The surface that this minibinder covered on its target, a DUF1488 domain-containing protein from Rhizobiaceae, was a stretch of strands flanked by helices. Histidines and an isoleucine offered places to pack, backbone groups were available for hydrogen bonds, and several arginines gave the site positive charge. The 94-residue binder met this surface with its second, third and fourth helices and the adjoining loops. All structures and binding outcomes described here were computed, and none was measured.

Target sequence: MPAIGAIWRAEIDAVEFHVDSGYRFVVHRNVFRTLRGSPAAGDICVAFAEAHGEAFLAAAQARIASDGSETTRAFHLNSRQVRRAMTGTSNRTAILREPGPR

Starting binder sequence: MPKTLVERLIDEIGEAVEEAYAHIRADPDINSPQARRDRRRLRKLANIAYRILEDSDGPALQAIGRVIEPLSIVLRLLGFTEADMEELSVVRRN

Modelled complex:
Amino acid sequence: MPAIGAIWRAEIDAVEFHVDSGYRFVVHRNVFRTLRGSPAAGDICVAFAEAHGEAFLAAAQARIASDGSETTRAFHLNSRQVRRAMTGTSNRTAILREPGPR
Amino acid sequence: MPKTLVERLIDEIGEAVEEAYAHIRADPDINSPQARRDRRRLRKLANIAYRILEDSDGPALQAIGRVIEPLSIVLRLLGFTEADMEELSVVRRN
Repeated sequence: MPAIGAIWRAEIDAVEFHVDSGYRFVVHRNVFRTLRGSPAAGDICVAFAEAHGEAFLAAAQARIASDGSETTRAFHLNSRQVRRAMTGTSNRTAILREPGPR
Repeated sequence: MPKTLVERLIDEIGEAVEEAYAHIRADPDINSPQARRDRRRLRKLANIAYRILEDSDGPALQAIGRVIEPLSIVLRLLGFTEADMEELSVVRRN
């Protein structure tokens, strides 16, 4: 299990994790409610982030690639960015090999 | 270049957070009339902030992110519970 090291930061009502050389990512509770379709306590938010760690990491790396710099090392992710990464990472190989029934 | 509406809202949120910190420092009683006013004001601004966060990308997303953290901290200092914070995290698509 490749943990991304997500922790709950109660004081900011968000999950926090770090990528590569110290890029800090914050994902507020509202993102988890939107992605899950239901309310989420902090421990559930952390569990969700870890269960979808590849997607959260991919979304974070996309933000670093587009917006990262020596002086821009703290970011927030919204639900659109995570959802896009979920769709892209989970379905990429399946789409290329075997298109879904339609 | 003139500030956009979003940039003005972000500035308003930052100012409200700074004012709330000053009020808390002067009187830490979360049941005071001032604390109640600050909670009402910041609750409204938080709902706007979460909508901006969900609808933004690029520089606007970065900018709203910088104010949401201090805003969340101040709300907790003003006595927002987990249930209060959950209520704020509901983002409506309208």

Each design was made from the running best, initially the starting binder, and compared with it. All swaps were in the binder.

The first design combined G65N with R76Y and was a much poorer predicted binder. In helix 3, Gly65 had made a backbone hydrogen bond to target His76, and Asn65 now pressed a hydrogen-bonding side chain against that histidine. Binder Arg76 had bonded to the backbone of target Ala10, whereas Tyr76 lay against target Glu11 and Asp13 and bonded to the latter. Crowding at position 65 or loss of the arginine could have been responsible, but the pair did not separate them.

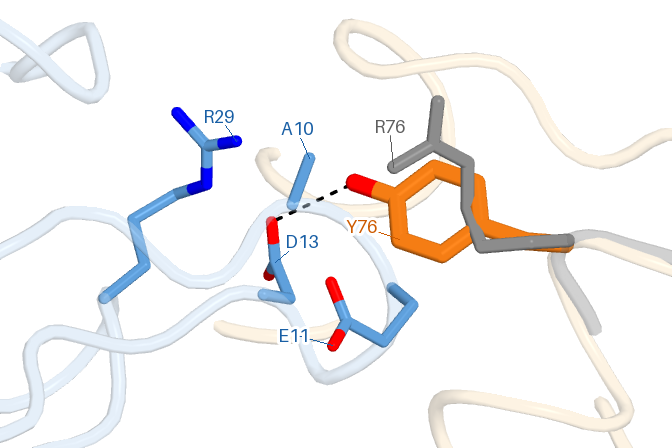
The R76Y swap, with the old side chain in gray, the new one in orange, and target Ala10, Glu11, Asp13 and Arg29 in blue. The close-ups each come from a single predicted structure, whose polar contacts are dashed; the discussion ignores those that don't recur across predictions.

With E82Y, in helix 4, the modelled interaction became much weaker. Glu82 had formed a salt bridge with target Arg29 while sitting near the like-charged target Asp13. Tyr82 rested on Arg29 and hydrogen-bonded to the backbone of target Gly42, and the bridge from binder Glu86 to target Arg33 disappeared. Pairing with the arginine was apparently worth more than relieving the repulsion between acids.

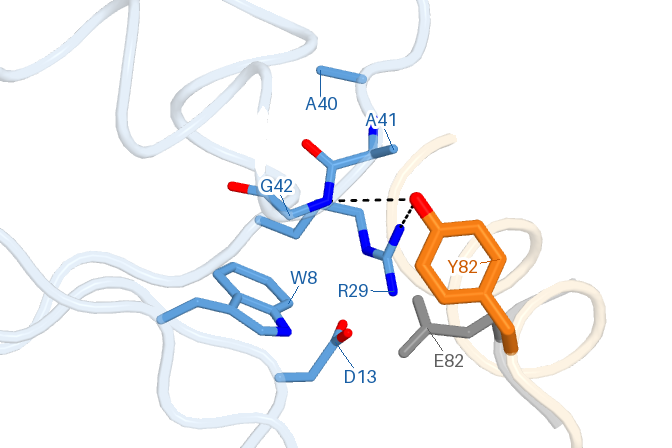
The E82Y swap among target residues including Trp8, Asp13, Arg29 and Gly42.

The swap E86V, one turn along the same helix, left predicted binding about the same. Glu86 had packed against target Arg29 and Pro39 and formed salt bridges with Arg29 and Arg33. Valine kept only the packing on Arg29. Those bridges seemed dispensable, although new contacts from binder Gln62 to target Arg63 and His76 may have compensated. The swap was not kept.

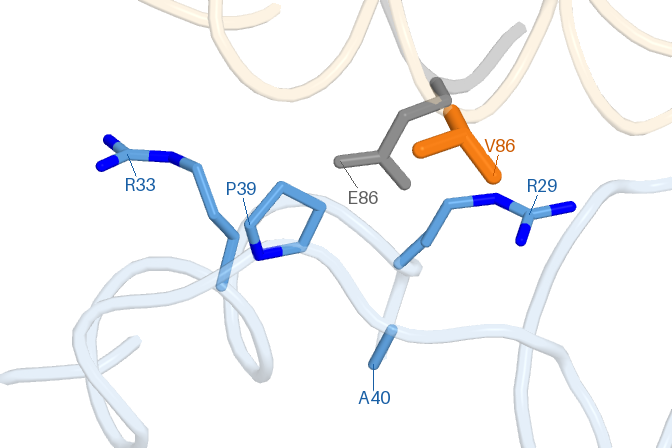
The E86V swap with target Arg29, Arg33, Pro39 and Ala40.

A design carrying E69D and E82H was expected to be a weaker binder. In helix 3, Glu69 had touched target Ile12 and His76 and formed a salt bridge with Arg24. The shorter Asp69 stayed on Ile12 and hydrogen-bonded to target His28 and His76, but lost the bridge. Binder His82 replaced the salt bridge to target Arg29 with a hydrogen bond. The result fitted a need for an acid at position 82, though either swap could have contributed.

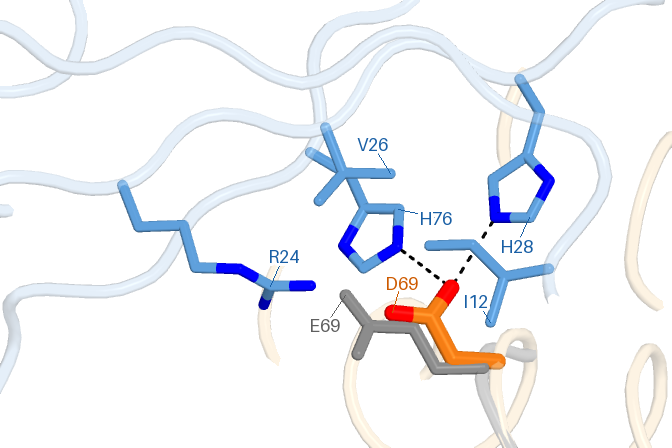
The E69D swap with target Ile12, Arg24, Val26, His28 and His76.

Together, L53H and L61G gave a much poorer predicted binder. His53, in helix 2, retained the leucine's backbone hydrogen bond to target Asn78, adding packing on His76 and Asn78 and a bond to the backbone of Leu77. In helix 3, Leu61 had leaned on target Arg63, while Gly61 made no lasting contact. Glycine removes packing surface and tends to destabilize helices, making it a plausible but unproven cause.

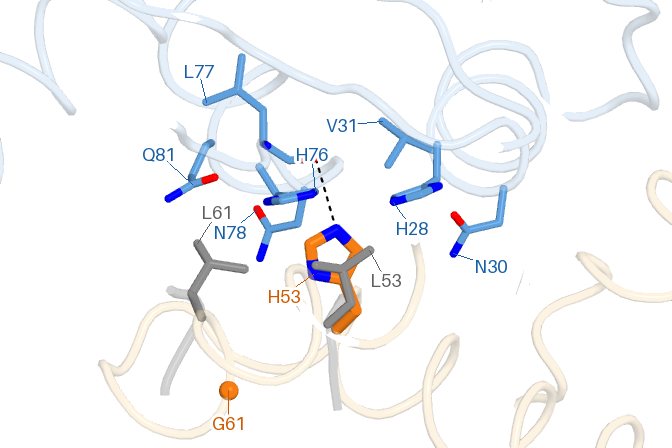
The L53H and L61G swaps with target residues including His76, Leu77 and Asn78.

The modelled interaction grew weaker when I73L was paired with S89E. Binder residue 73, in helix 3, shifted its packing from target Ile12 to Glu11. In helix 4, Ser89 had nestled against target Arg29 and Asn30; Glu89 left Arg29, hydrogen-bonded to Asn30 and bonded through its backbone to Arg33. Meanwhile, binder Glu54 lost its bond to Asn30, and Glu86 its bridge to Arg33. The new contacts may simply have displaced useful ones.

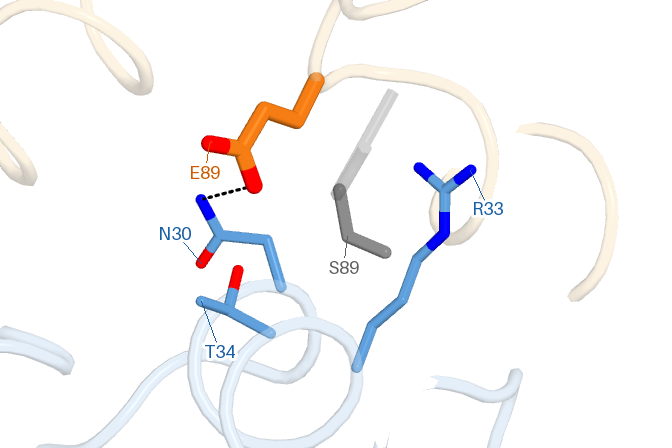
The S89E swap with target Asn30, Arg33 and Thr34, with the old binder superimposed on the new pose.

On its own, L53K made no appreciable difference to predicted binding. Lys53 preserved the backbone bond to target Asn78, packed against His28 and hydrogen-bonded to Asn30. Elsewhere, binder Gln62 exchanged its bonds to target Arg63 and Ala74 for a bond to the backbone of His76. Gains and losses may have balanced, and the starting binder remained the running best.

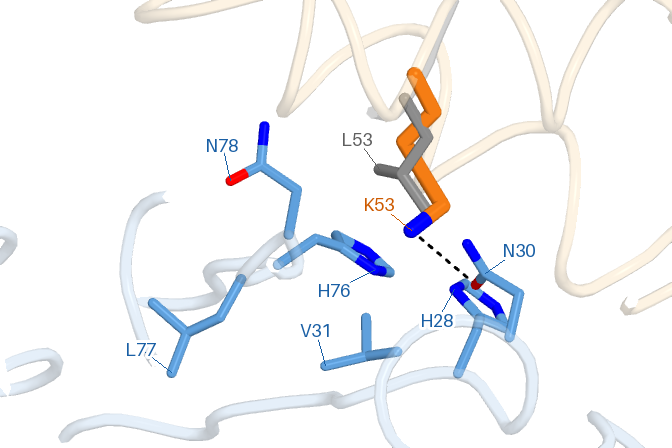
The L53K swap with target residues including His28, Asn30 and Asn78.

Combining Q62D with E86D produced a better predicted binder. In helix 3, Gln62 had hydrogen-bonded to target Arg63 and the backbone of Ala74. Asp62 formed a salt bridge with that arginine, stayed against target Phe75 and bonded to the backbone of His76. Binder Asp86 gave up the glutamate's bridge to target Arg29, kept the bridge to Arg33 and gained a hydrogen bond to the backbone of Ala40. Each short acid thus engaged an arginine and nearby backbone, a plausible advantage, although neither could be credited alone. This design became the running best.

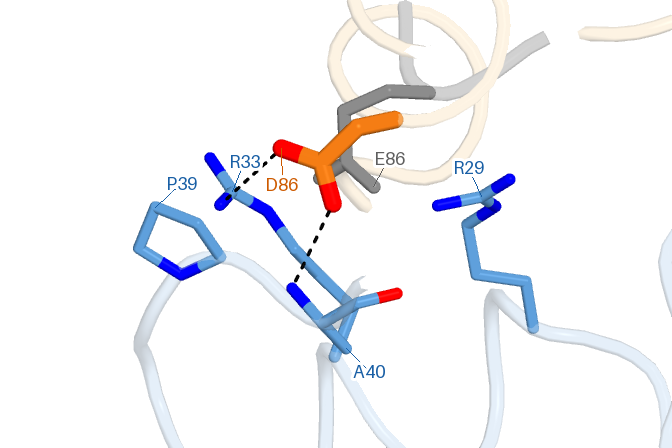
The E86D swap with target Arg29, Arg33, Pro39 and Ala40.

Adding A63R in helix 3 made the modelled interaction stronger. Neither alanine nor arginine at this binder position had a steady contact with the target, so direct contacts did not explain the gain. Farther along the helix, Glu69 recovered a salt bridge to target Arg24 that the previous design had lost, and binder Ser72 and Ile73 gained hydrogen bonds to the backbones of target Ile12 and Glu11, respectively. Binder Arg66 also ceased to touch the like-charged target Arg73. The helix may have settled differently. A63R joined Q62D and E86D in the running best.

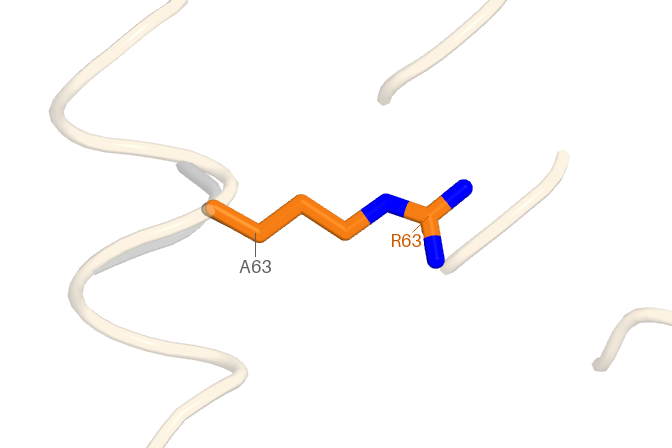
The A63R swap, with no target residue near enough to be drawn.

Lengthening an acid with D57E yielded a poorer predicted binder. Asp57, in the loop between helices 2 and 3, formed a salt bridge with target Arg80 in the running best. Glu57 did the same, and binder Tyr50 gained packing on target His28, so the contacts left the decline unexplained. One possibility was that the more flexible glutamate cost more to hold in place.

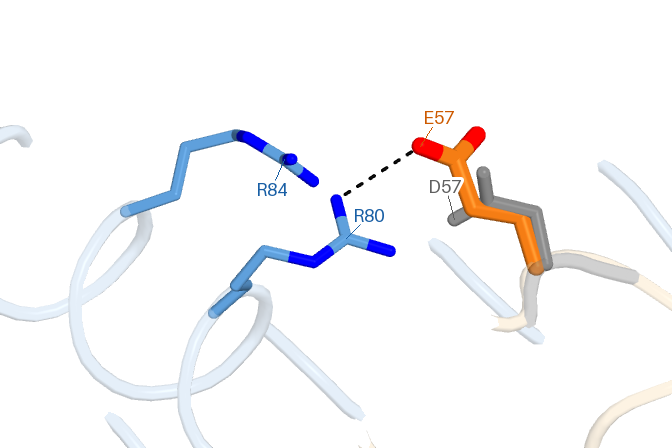
The D57E swap with target Arg80 and Arg84.

The charge reversal R41E left the modelled interaction essentially unchanged. Position 41 lay in helix 2, and neither side chain held a contact with the target. Extra negative charge away from the interface apparently offered little, and the swap was not carried forward.

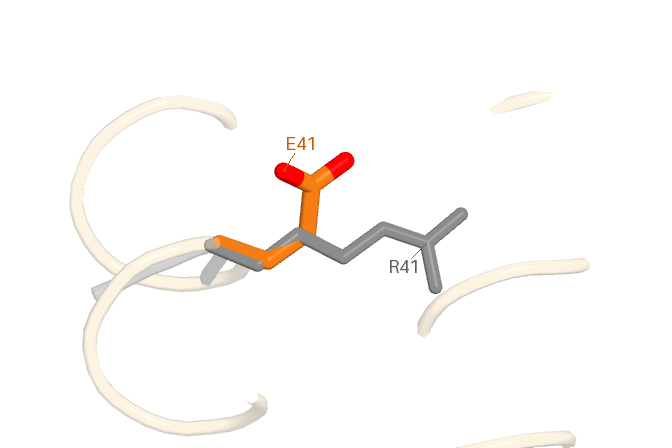
The R41E swap, with no target residue within drawing distance.

The design with I68V was expected to bind about as well as the running best. Ile68, in helix 3, packed against target His28, and valine maintained that contact despite being a methyl group smaller. Binder Leu53 also came to rest on His28, perhaps making up for the lost bulk. The running best kept its isoleucine.

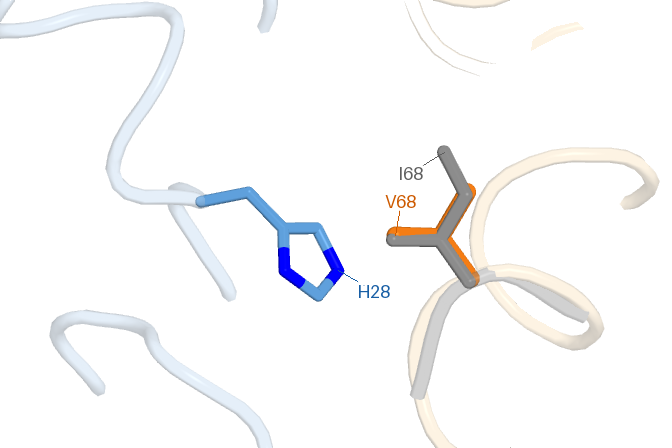
The I68V swap beside target His28.

Predicted binding held roughly steady with V90E. In the loop after helix 4, Val90 had lain against target Arg33. Glu90 kept that packing and added a salt bridge, while binder Ser89 lost its contact with the same arginine. An exposed ion pair often barely repays the cost of shedding water, which may have been the case here. Valine was retained.

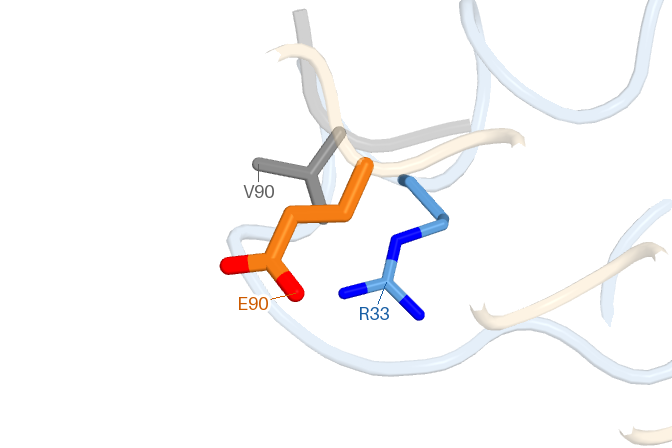
The V90E swap beside target Arg33.

When D57E was combined with V91I, the modelled interaction was weaker. Glu57 again preserved the bridge to target Arg80. Near the binder's C terminus, Val91 had only grazed target Asn30 and Thr34, and Ile91 brushed Thr34 alone. The outcome resembled that of D57E by itself, suggesting that the larger side chain at position 91 did little.

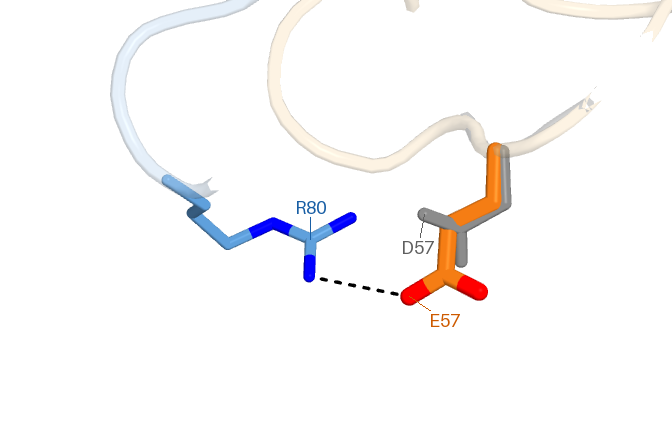
The D57E swap beside target Arg80.

The swap E54S, in helix 2, made a much poorer predicted binder. Glu54 had hydrogen-bonded to target Asn30 and to the side chain and backbone of Ser79, against which it also packed. Ser54 offered only bonds from its own backbone, to target Asn78 and Arg80. Serine was presumably too short to link Asn30 and Ser79, and it lacked the carboxylate that lets glutamate accept several hydrogen bonds at once.

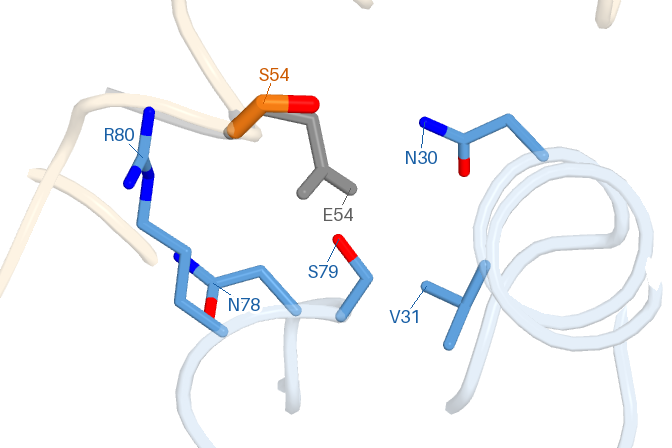
The E54S swap with target Asn30, Val31, Asn78, Ser79 and Arg80.

With G58H, the design was expected to be a much weaker binder. Gly58, in the loop before helix 3, had made a backbone hydrogen bond to target Arg63, whereas His58 found no stable partner. Target Arg80 lost its backbone bonds from binder Glu54 and Ser56 and its salt bridge with Asp57, though it gained a backbone bond from Asp55. Glycine permits backbone angles that other residues resist, so replacing it probably reshaped the loop.

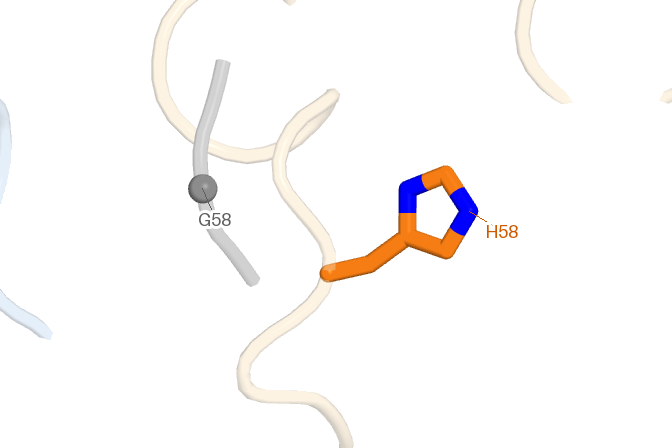
The G58H swap, with the old binder superimposed on the new pose and no target residue close enough to be drawn.

Pairing D57E with I68V weakened the modelled interaction. Glu57 now bridged to target Arg84 as well as Arg80, and Val68 still touched target His28. However, binder Ser56, Ser72 and Ile73 lost hydrogen bonds to target Arg80, Ile12 and Glu11, respectively. Because I68V alone had been neutral and D57E alone unfavorable, the glutamate was the likelier cause, despite its added bridge.

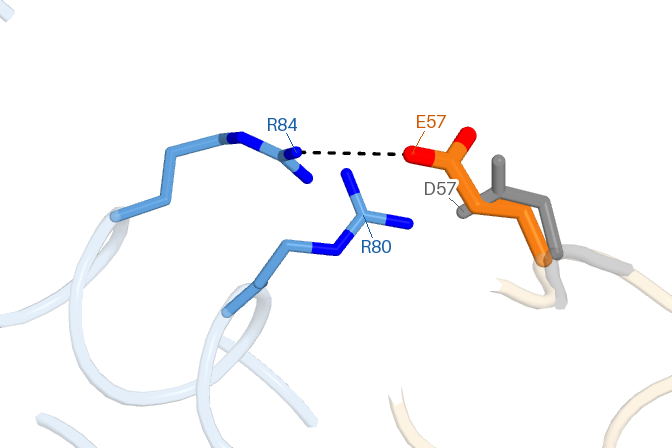
The D57E swap shown with target Arg80 and Arg84.

The best design overall carried Q62D, A63R and E86D. It was a much better predicted binder than the starting sequence, and its interface was modelled with confidence.

Final binder sequence: MPKTLVERLIDEIGEAVEEAYAHIRADPDINSPQARRDRRRLRKLANIAYRILEDSDGPALDRIGRVIEPLSIVLRLLGFTEADMDELSVVRRN

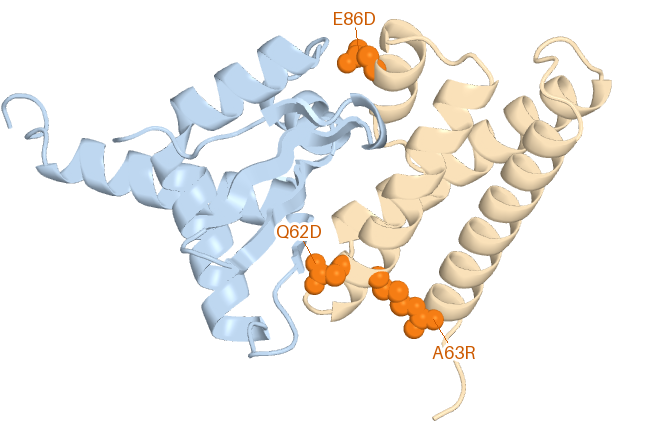
The whole final complex, with the target in pale blue, the binder in pale orange and the side chains changed by Q62D, A63R and E86D as orange spheres.

Taken together, the predictions favored a binder with acids of the appropriate reach at particular sites: glutamate at 54 for target Asn30 and Ser79, aspartate at 57 for target Arg80, and glutamate at 82 for target Arg29. Aspartates at 62 and 86, facing target Arg63 and Arg33, were favored as a pair. Glycine suited the loop at 58, and arginine at binder position 63 seemed to help indirectly. Along helix 3, the favored design kept Leu61 and the small Gly65 by target His76, a branched hydrophobic residue at 68 on His28, Glu69 reaching Arg24, Ile73 on Ile12, and binder Arg76 by Ala10, though most of these were varied only in pairs.

The predictions were largely indifferent to added charge at positions 41, 53 and 90. They argued against cutting Glu54 back to serine, lengthening Asp57, putting bulk at Gly58 or giving up the acid at 82, even where the replacement brought new contacts.